# Editing a nanobody against a putative quinol monooxygenase

The starting design is a 124-residue nanobody (VHH), modelled against helices and strands of a putative quinol monooxygenase from Gammaproteobacteria.

Target: MNKVTLKGYIIVSSSDLKAIKGELARHIQLTRTEPGCLVFEVIQDSANPCRFDVYEEFVDNIAFQAHQARVKSSYWGEITAPLYGDDS

Starting design: QVQLVESGGSLVQPGGSLRLSCAASGRPLGSYATGWFRQAPGKEREFVAAIAWLDDSPNYADSAKGRFTLSRDNTKNTVYLQMNSLKPDDTAVYYCAASRNVSLPRRPEDYDYWGQGTQVTVSS

Structure prediction before any mutation:
């Protein structure tokens, strides 16, 4: 079993911050209920409230690929795709 | 893998104040809903207060409203419960807990990580 570990971040505009917090909360909850998601943590940066650091662990690559497929077809995936592409 | 350690419980007179601390290690509390529960002898563990992920507005049990204040310091990975105007009925073991559920769960069954508890005794 090859656990998948990922670190990343997103930076949002200050005008989008409130809406993104709501969508991010939903995204965390959906991700944490996915089969094979071991850890999914999001921390708002203390110095830059528009920056969120993300830490993820999945039990194997199959679980991670299933996660990516769900995100890609979701509203969250649409609005954050440019932010993940440079860092994942 | 989250370890939660409560401290600050002691014996205090009615009307007194006490501040409980819950230090976390292993994982950042700022990514979880966090709360306080208490259990008096012969009673079930009951909800006291909780704060959701990224929310600055804690939710309180009716017995705690106006007297207790929950706060979270993510730089110290610590959650606090400030308890004022303490009454004998507040006597209990107080537990810190954290949940993978980002909404505000009120039942003990909805929390995934628990501390060992700290004893608060209010007696005249």
């Amino acid at each position: 079993m090859n656990k998948v570990t990922l670190k990343g971040y997103i930076i949002v505009s200050s005008s989008d911050l409130k809406a993104i917090k709501g969508e991010l909360a939903r995204h965390i909850q959906l991700t944490r209920t996915e089969p094979g998601c071991l850890v999914f943590e999001v921390i708002q940066d203390s110095a830059n409230p528009c920056r969120f650091d993300v830490y993820e662990e999945f039990v194997d690559n199959i679980a991670f690929q299933a996660h990516q497929a769900r995100v890609k077809s979701s509203y969250w995936g649409e609005i954050t795709a440019p932010l993940y592409g440079d860092d994942s | 893998q989250v370890q939660l350690v409560e401290s600050g419980g002691s014996l205090v007179q009615p009307g007194g104040s006490l501040r409980l601390s819950c230090a976390a290690s292993g994982r950042p509390l700022g990514s979880y809903a966090t709360g306080w529960f208490r259990q008096a002898p012969g009673k079930e563990r009951e909800f006291v207060a909780a704060i959701a992920w990224l929310d600055d507005s804690p939710n309180y049990a009716d017995s705690a409203k106006g007297r207790f204040t929950l706060s979270r310091d993510n730089t110290k990975n610590t959650v606090y419960l400030q308890m004022n105007s303490l009454k004998p009925d507040d006597t209990a073991v107080y537990y810190c807990a954290a949940s993978r559920n980002v909404s505000l769960p009120r039942r003990p069954e909805d929390y995934d990580y628990w501390g060992q508890g700290t004893q608060v005794t209010v007696s005249s």

Every structure and binding outcome here is computed, not measured. Residues are numbered sequentially along each chain, without an antibody numbering scheme.

The binder's CDR1 lies across the target's strands, where binder R27 forms a salt bridge with target E41 and binder P28 rests on target E41 and I43. In CDR2, W53 sits among target L24, A25, I28 and V42 and hydrogen-bonds to the V42 backbone. CDR3 meets the target helix running from A25 to R32.

Each candidate is built from, and compared with, the baseline, the best design so far.

## A52R

Binder A52, in CDR2, has no stable contact with the target. Replacing it with arginine is predicted to be neutral, and the baseline stays. The longer side chain finds no steady partner either. Elsewhere, binder R27 loses touch with target V39, and binder V102 with target I28, at no evident cost.

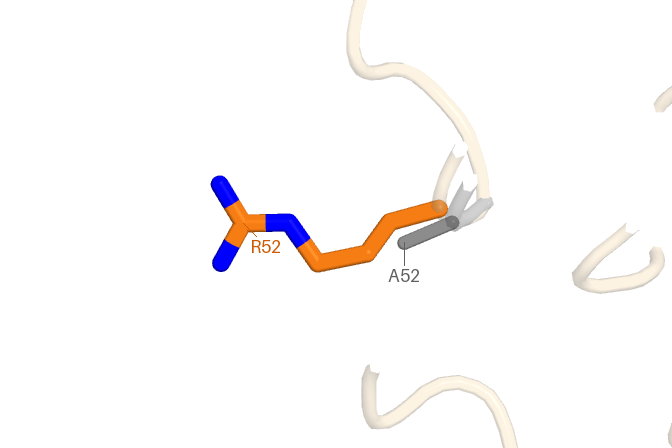
A52R, with the old side chain gray and the new one orange; target residues, blue in close-ups, are too distant to appear here. These views use one predicted model apiece and draw its polar contacts as dashes; the discussion ignores those that don't recur across predictions.

## S31A/N101D

Binder S31, in CDR1, lies against target E41 and hydrogen-bonds to target R32 and the V42 backbone. N101, in CDR3, only grazes target Q29.

The candidate ranks higher and becomes the baseline. A31 gives up the hydroxyl's hydrogen bonds but keeps its backbone bond to R32 and its contact with E41, which suggests the hydroxyl is dispensable. D101 still just grazes Q29, and binder R27 loses target V39. Neither edit can be credited alone.

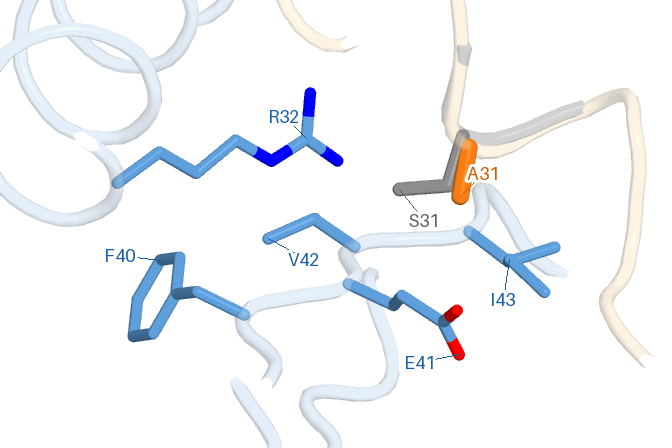
S31A beside target R32, F40, E41, V42 and I43.

## G30F

Binder G30, in CDR1, makes only glancing contact with target V42. With phenylalanine here, predicted binding is unchanged, so glycine stays. The ring adds no real packing, which probably explains why its hydrophobic bulk earns nothing.

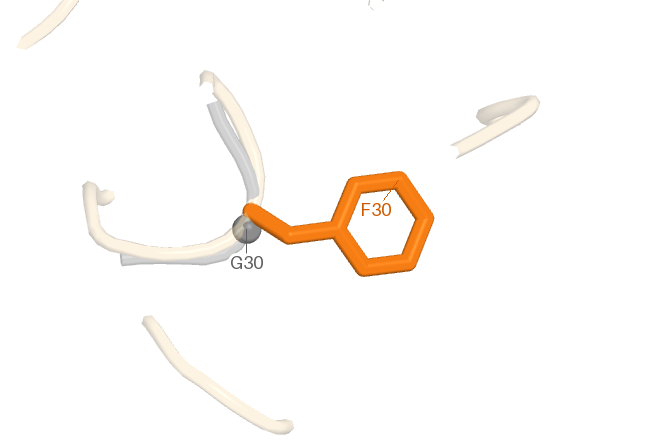
G30F, with no target residue near enough to draw.

## Y32W

Binder Y32, in CDR1, rests against target R32 and E41 and hydrogen-bonds to E41. Tryptophan makes the candidate far less likely to bind, by the model, and is dropped. No reliable pose emerges. The larger ring lacks tyrosine's hydroxyl and may suit neither the space nor the bond.

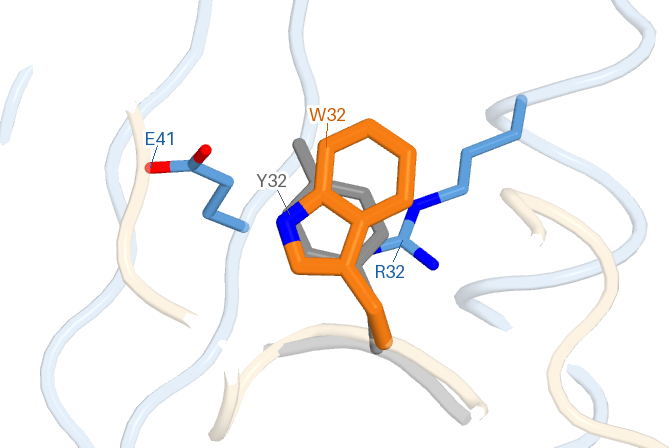
Y32W with target R32 and E41.

## G30E

Glutamate replaces binder G30, which only brushes target V42. Predicted binding is improved, and G30E joins the baseline. E30 now lies against target I43. A plausible reason is that glutamate's flexible carbon stem covers the isoleucine while its charged tip stays in water.

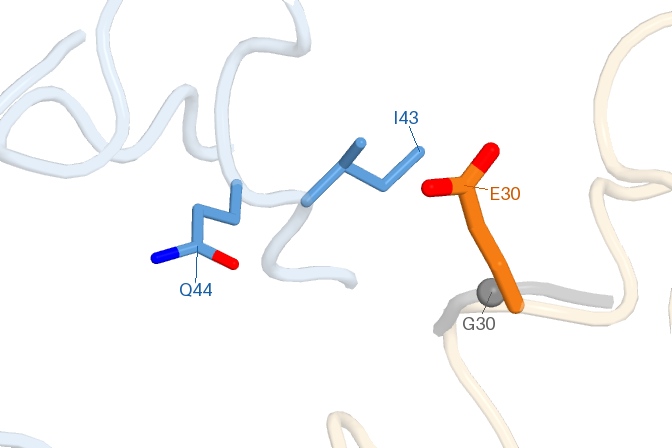
G30E next to target I43 and Q44.

## A31Q/L54K

Binder A31 touches target E41 and bonds through its backbone to target R32, while L54, in CDR2, nestles against target K21, Q44 and F52. The pair ranks far lower and is discarded. The model cannot place this binder with confidence. Glutamine may crowd the interface, or lysine may be repelled by K21, but the effects cannot be separated.

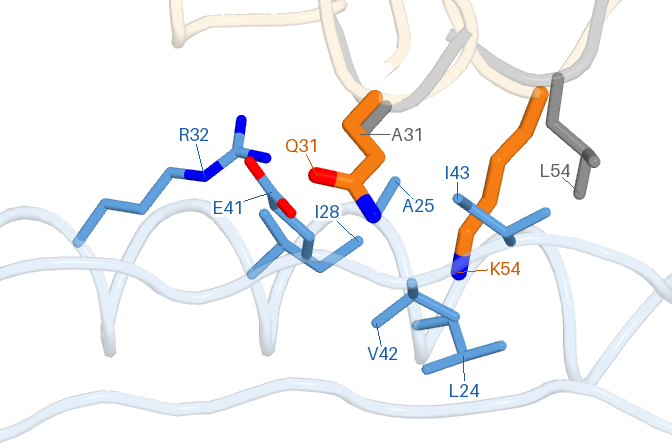
A31Q/L54K laid onto the earlier design's pose, with target L24, A25, I28, R32, E41, V42 and I43.

## Y32E/L54Y

These edits replace binder Y32, the partner of target R32 and E41, and binder L54, beside target K21, Q44 and F52. Together they are predicted to impair binding severely, and neither is kept. Without a dependable pose, the cause is uncertain. Glutamate removes the ring and could repel E41, while tyrosine may be too large for leucine's place.

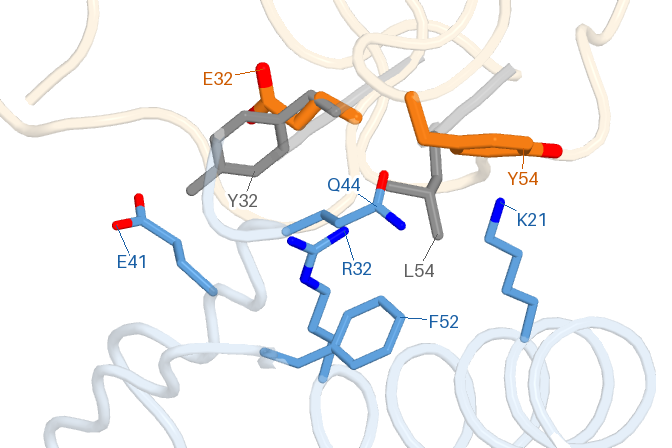
Y32E/L54Y overlaid on the earlier pose, with target K21, R32, E41, Q44 and F52.

## A31L

Leucine replaces binder A31, which sits against target R32 and E41. The edit is predicted to be strongly deleterious, so alanine remains. No trustworthy pose is found. Where a residue's backbone bonds directly to the target, space can be tight, and a branched side chain probably does not fit here.

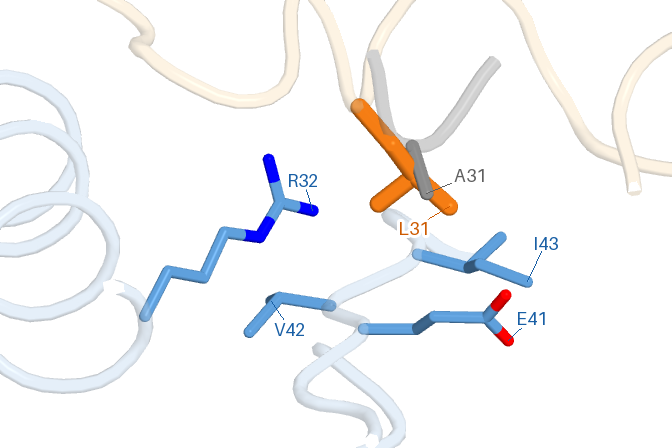
A31L among target R32, E41, V42 and I43.

## A31Y/Y32F

Binder A31 and Y32 both engage target R32 and E41. Changing them to tyrosine and phenylalanine leaves predicted binding greatly reduced, and the baseline holds. The binder's placement becomes uncertain. Bulk at position 31, loss of the hydroxyl at 32, or both could be responsible.

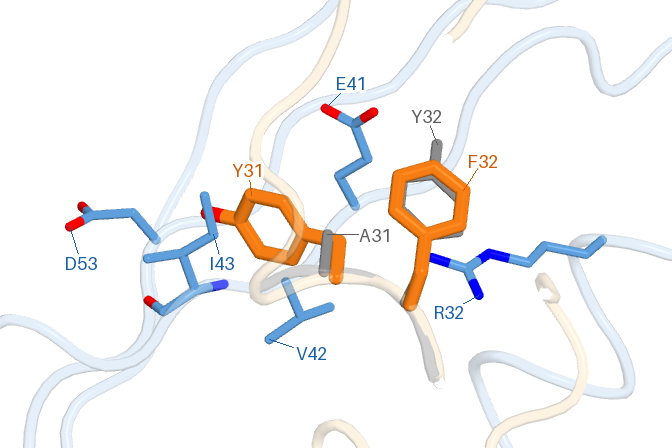
A31Y/Y32F placed on the earlier pose, with target R32, E41, V42, I43 and D53.

## L54W/V102S

Binder L54 contacts target K21, Q44 and F52. V102, in CDR3, leans on target A25 and I28, and its backbone hydrogen-bonds to target Q29. This candidate ranks far lower and is set aside. It has no convincing pose. Tryptophan may be oversized, and serine would offer the helix little nonpolar surface, but neither edit is tested alone.

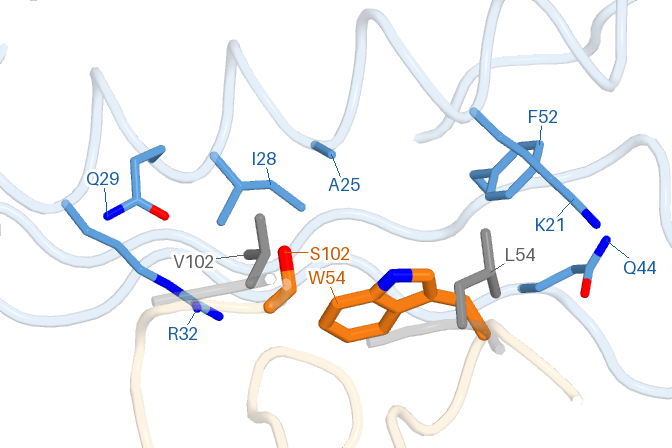
L54W/V102S laid onto the earlier pose, with target K21, A25, I28, Q29, R32, Q44 and F52.

## D101I

Binder D101 scarcely reaches target Q29. With isoleucine, the candidate is more likely to bind, by the model, and the baseline becomes G30E/S31A/N101I. I101 is just as marginal a neighbour of Q29, so the contacts at this position do not explain the gain.

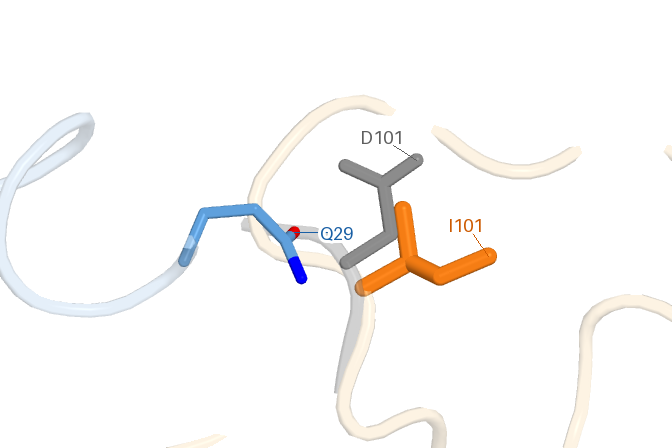
D101I near target Q29.

## E30Q

Binder E30 rests on target I43, and glutamine removes its charge while preserving its shape. The candidate ranks about the same, so E30 stays. Q30 meets I43 too. This suggests that the contact, which glycine and phenylalanine both miss, matters more than the charge.

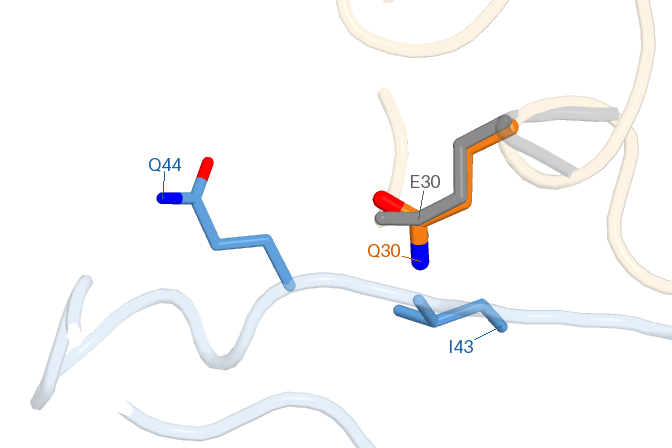
E30Q beside target I43 and Q44.

## A31R

Arginine replaces binder A31, next to target R32 and E41. Predicted binding is sharply reduced, and the edit is not kept. The model settles on no clear pose. Although a salt bridge with E41 might look possible, the result echoes leucine and points to a size limit.

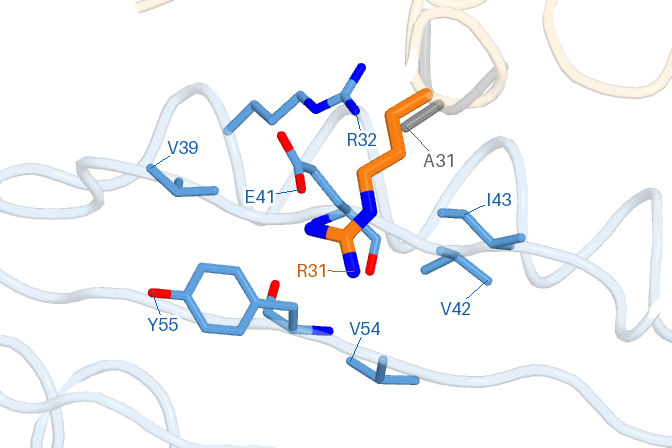
A31R overlaid on the earlier pose, with target R32, V39, E41, V42, I43, V54 and Y55.

## Y32W/V102Y

Binder Y32 engages target R32 and E41, and in this baseline binder V102 lies against target A25, I28 and Q29. Enlarging both is predicted to be highly deleterious, leaving the baseline as it is. No reliable pose results. Y32W alone already causes a large drop, so little can be learned about V102Y.

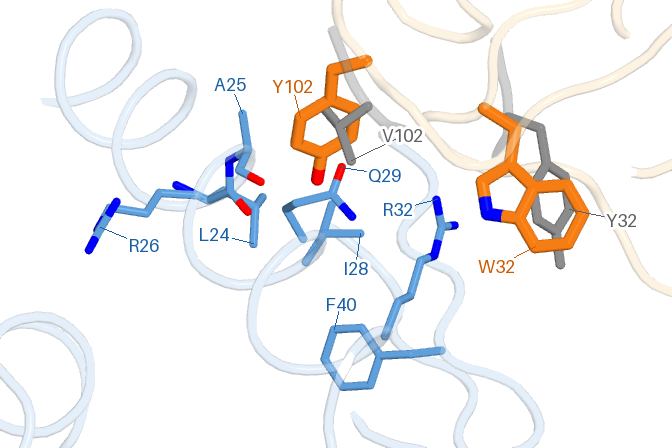
Y32W/V102Y placed on the earlier pose, with target L24, A25, R26, I28, Q29, R32 and F40.

## V102L

Leucine adds one carbon to binder V102, which touches target A25, I28 and Q29. The edit is predicted to impair binding, so valine stays. L102 keeps A25 and I28 but loses both the packing and the backbone hydrogen bond with Q29. The longer side chain may hold the loop away from the helix.

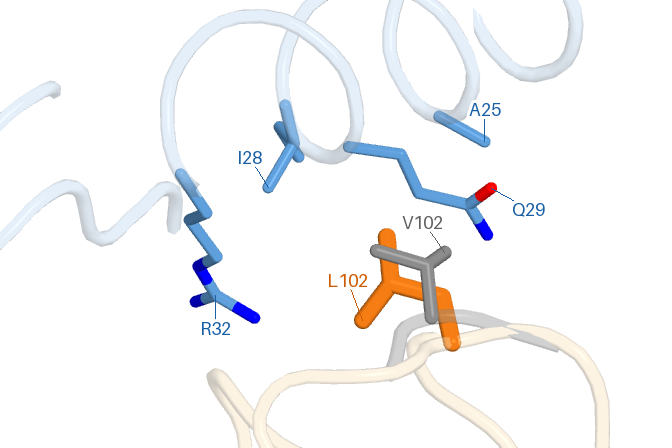
V102L with target A25, I28, Q29 and R32.

## Y32F/S57P

Binder Y32 lies against target R32 and hydrogen-bonds to target E41, whereas S57, in CDR2, has no lasting target contact. The candidate ranks far lower, and both edits are dropped.

F32 only skims R32 and E41, with the hydrogen bond gone, and P57 gains no steady contact. Binder L54 also loses target Q44, and binder V102 its packing against target Q29. The missing hydroxyl is a likely cause, though proline could also distort CDR2.

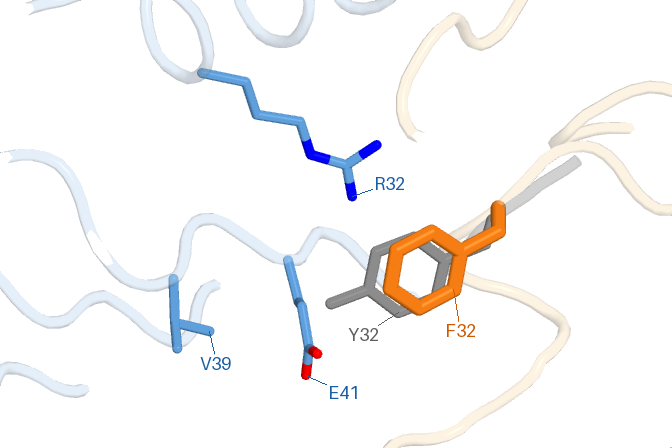
Y32F with target R32, V39 and E41.

## R100K

Binder R100, in CDR3, lies along target R32, hydrogen-bonding to that residue's backbone and also to R32 through its own backbone. Lysine is predicted to be neutral, and arginine is retained. K100 keeps only the bond from its own backbone, so the arginine side chain's contacts appear to add little.

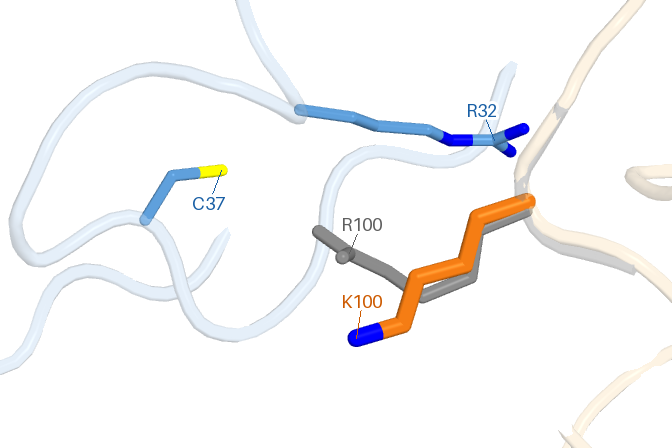
R100K with target R32 and C37.

## The resulting design

The best design carries G30E/S31A/N101I and ranks far higher than the start, with moderate confidence in its predicted interface.

Final design: QVQLVESGGSLVQPGGSLRLSCAASGRPLEAYATGWFRQAPGKEREFVAAIAWLDDSPNYADSAKGRFTLSRDNTKNTVYLQMNSLKPDDTAVYYCAASRIVSLPRRPEDYDYWGQGTQVTVSS

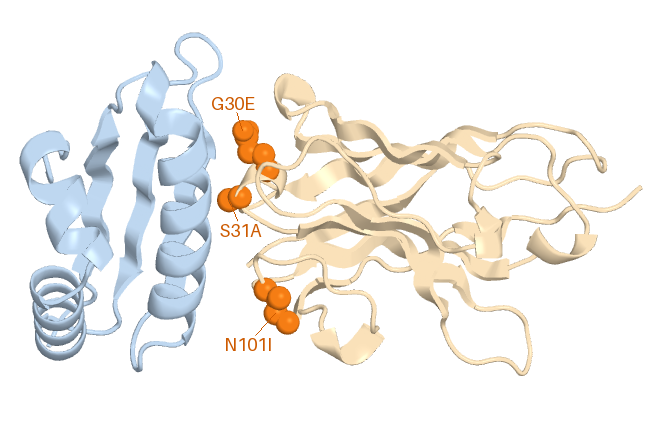
The final complex, with the target pale blue, the binder pale orange and the side chains that differ from the start as orange spheres.

## What this target wants

The predictions favor a close fit around target R32 and E41. That means a small residue such as alanine at binder position 31 and tyrosine at 32, supported by binder R27, P28 and the backbone of position 100, where arginine or lysine serves.

At binder position 30, they favor glutamate or glutamine reaching target I43. Along the target helix, they prefer compact valine to leucine at binder 102 and, for unclear reasons, isoleucine to aspartate at 101. Binder W53 and L54 supply nonpolar packing, though W53 is never edited and L54 never alone.

Above all, the predictions argue against adding bulk at binder position 31 or replacing the tyrosine at 32.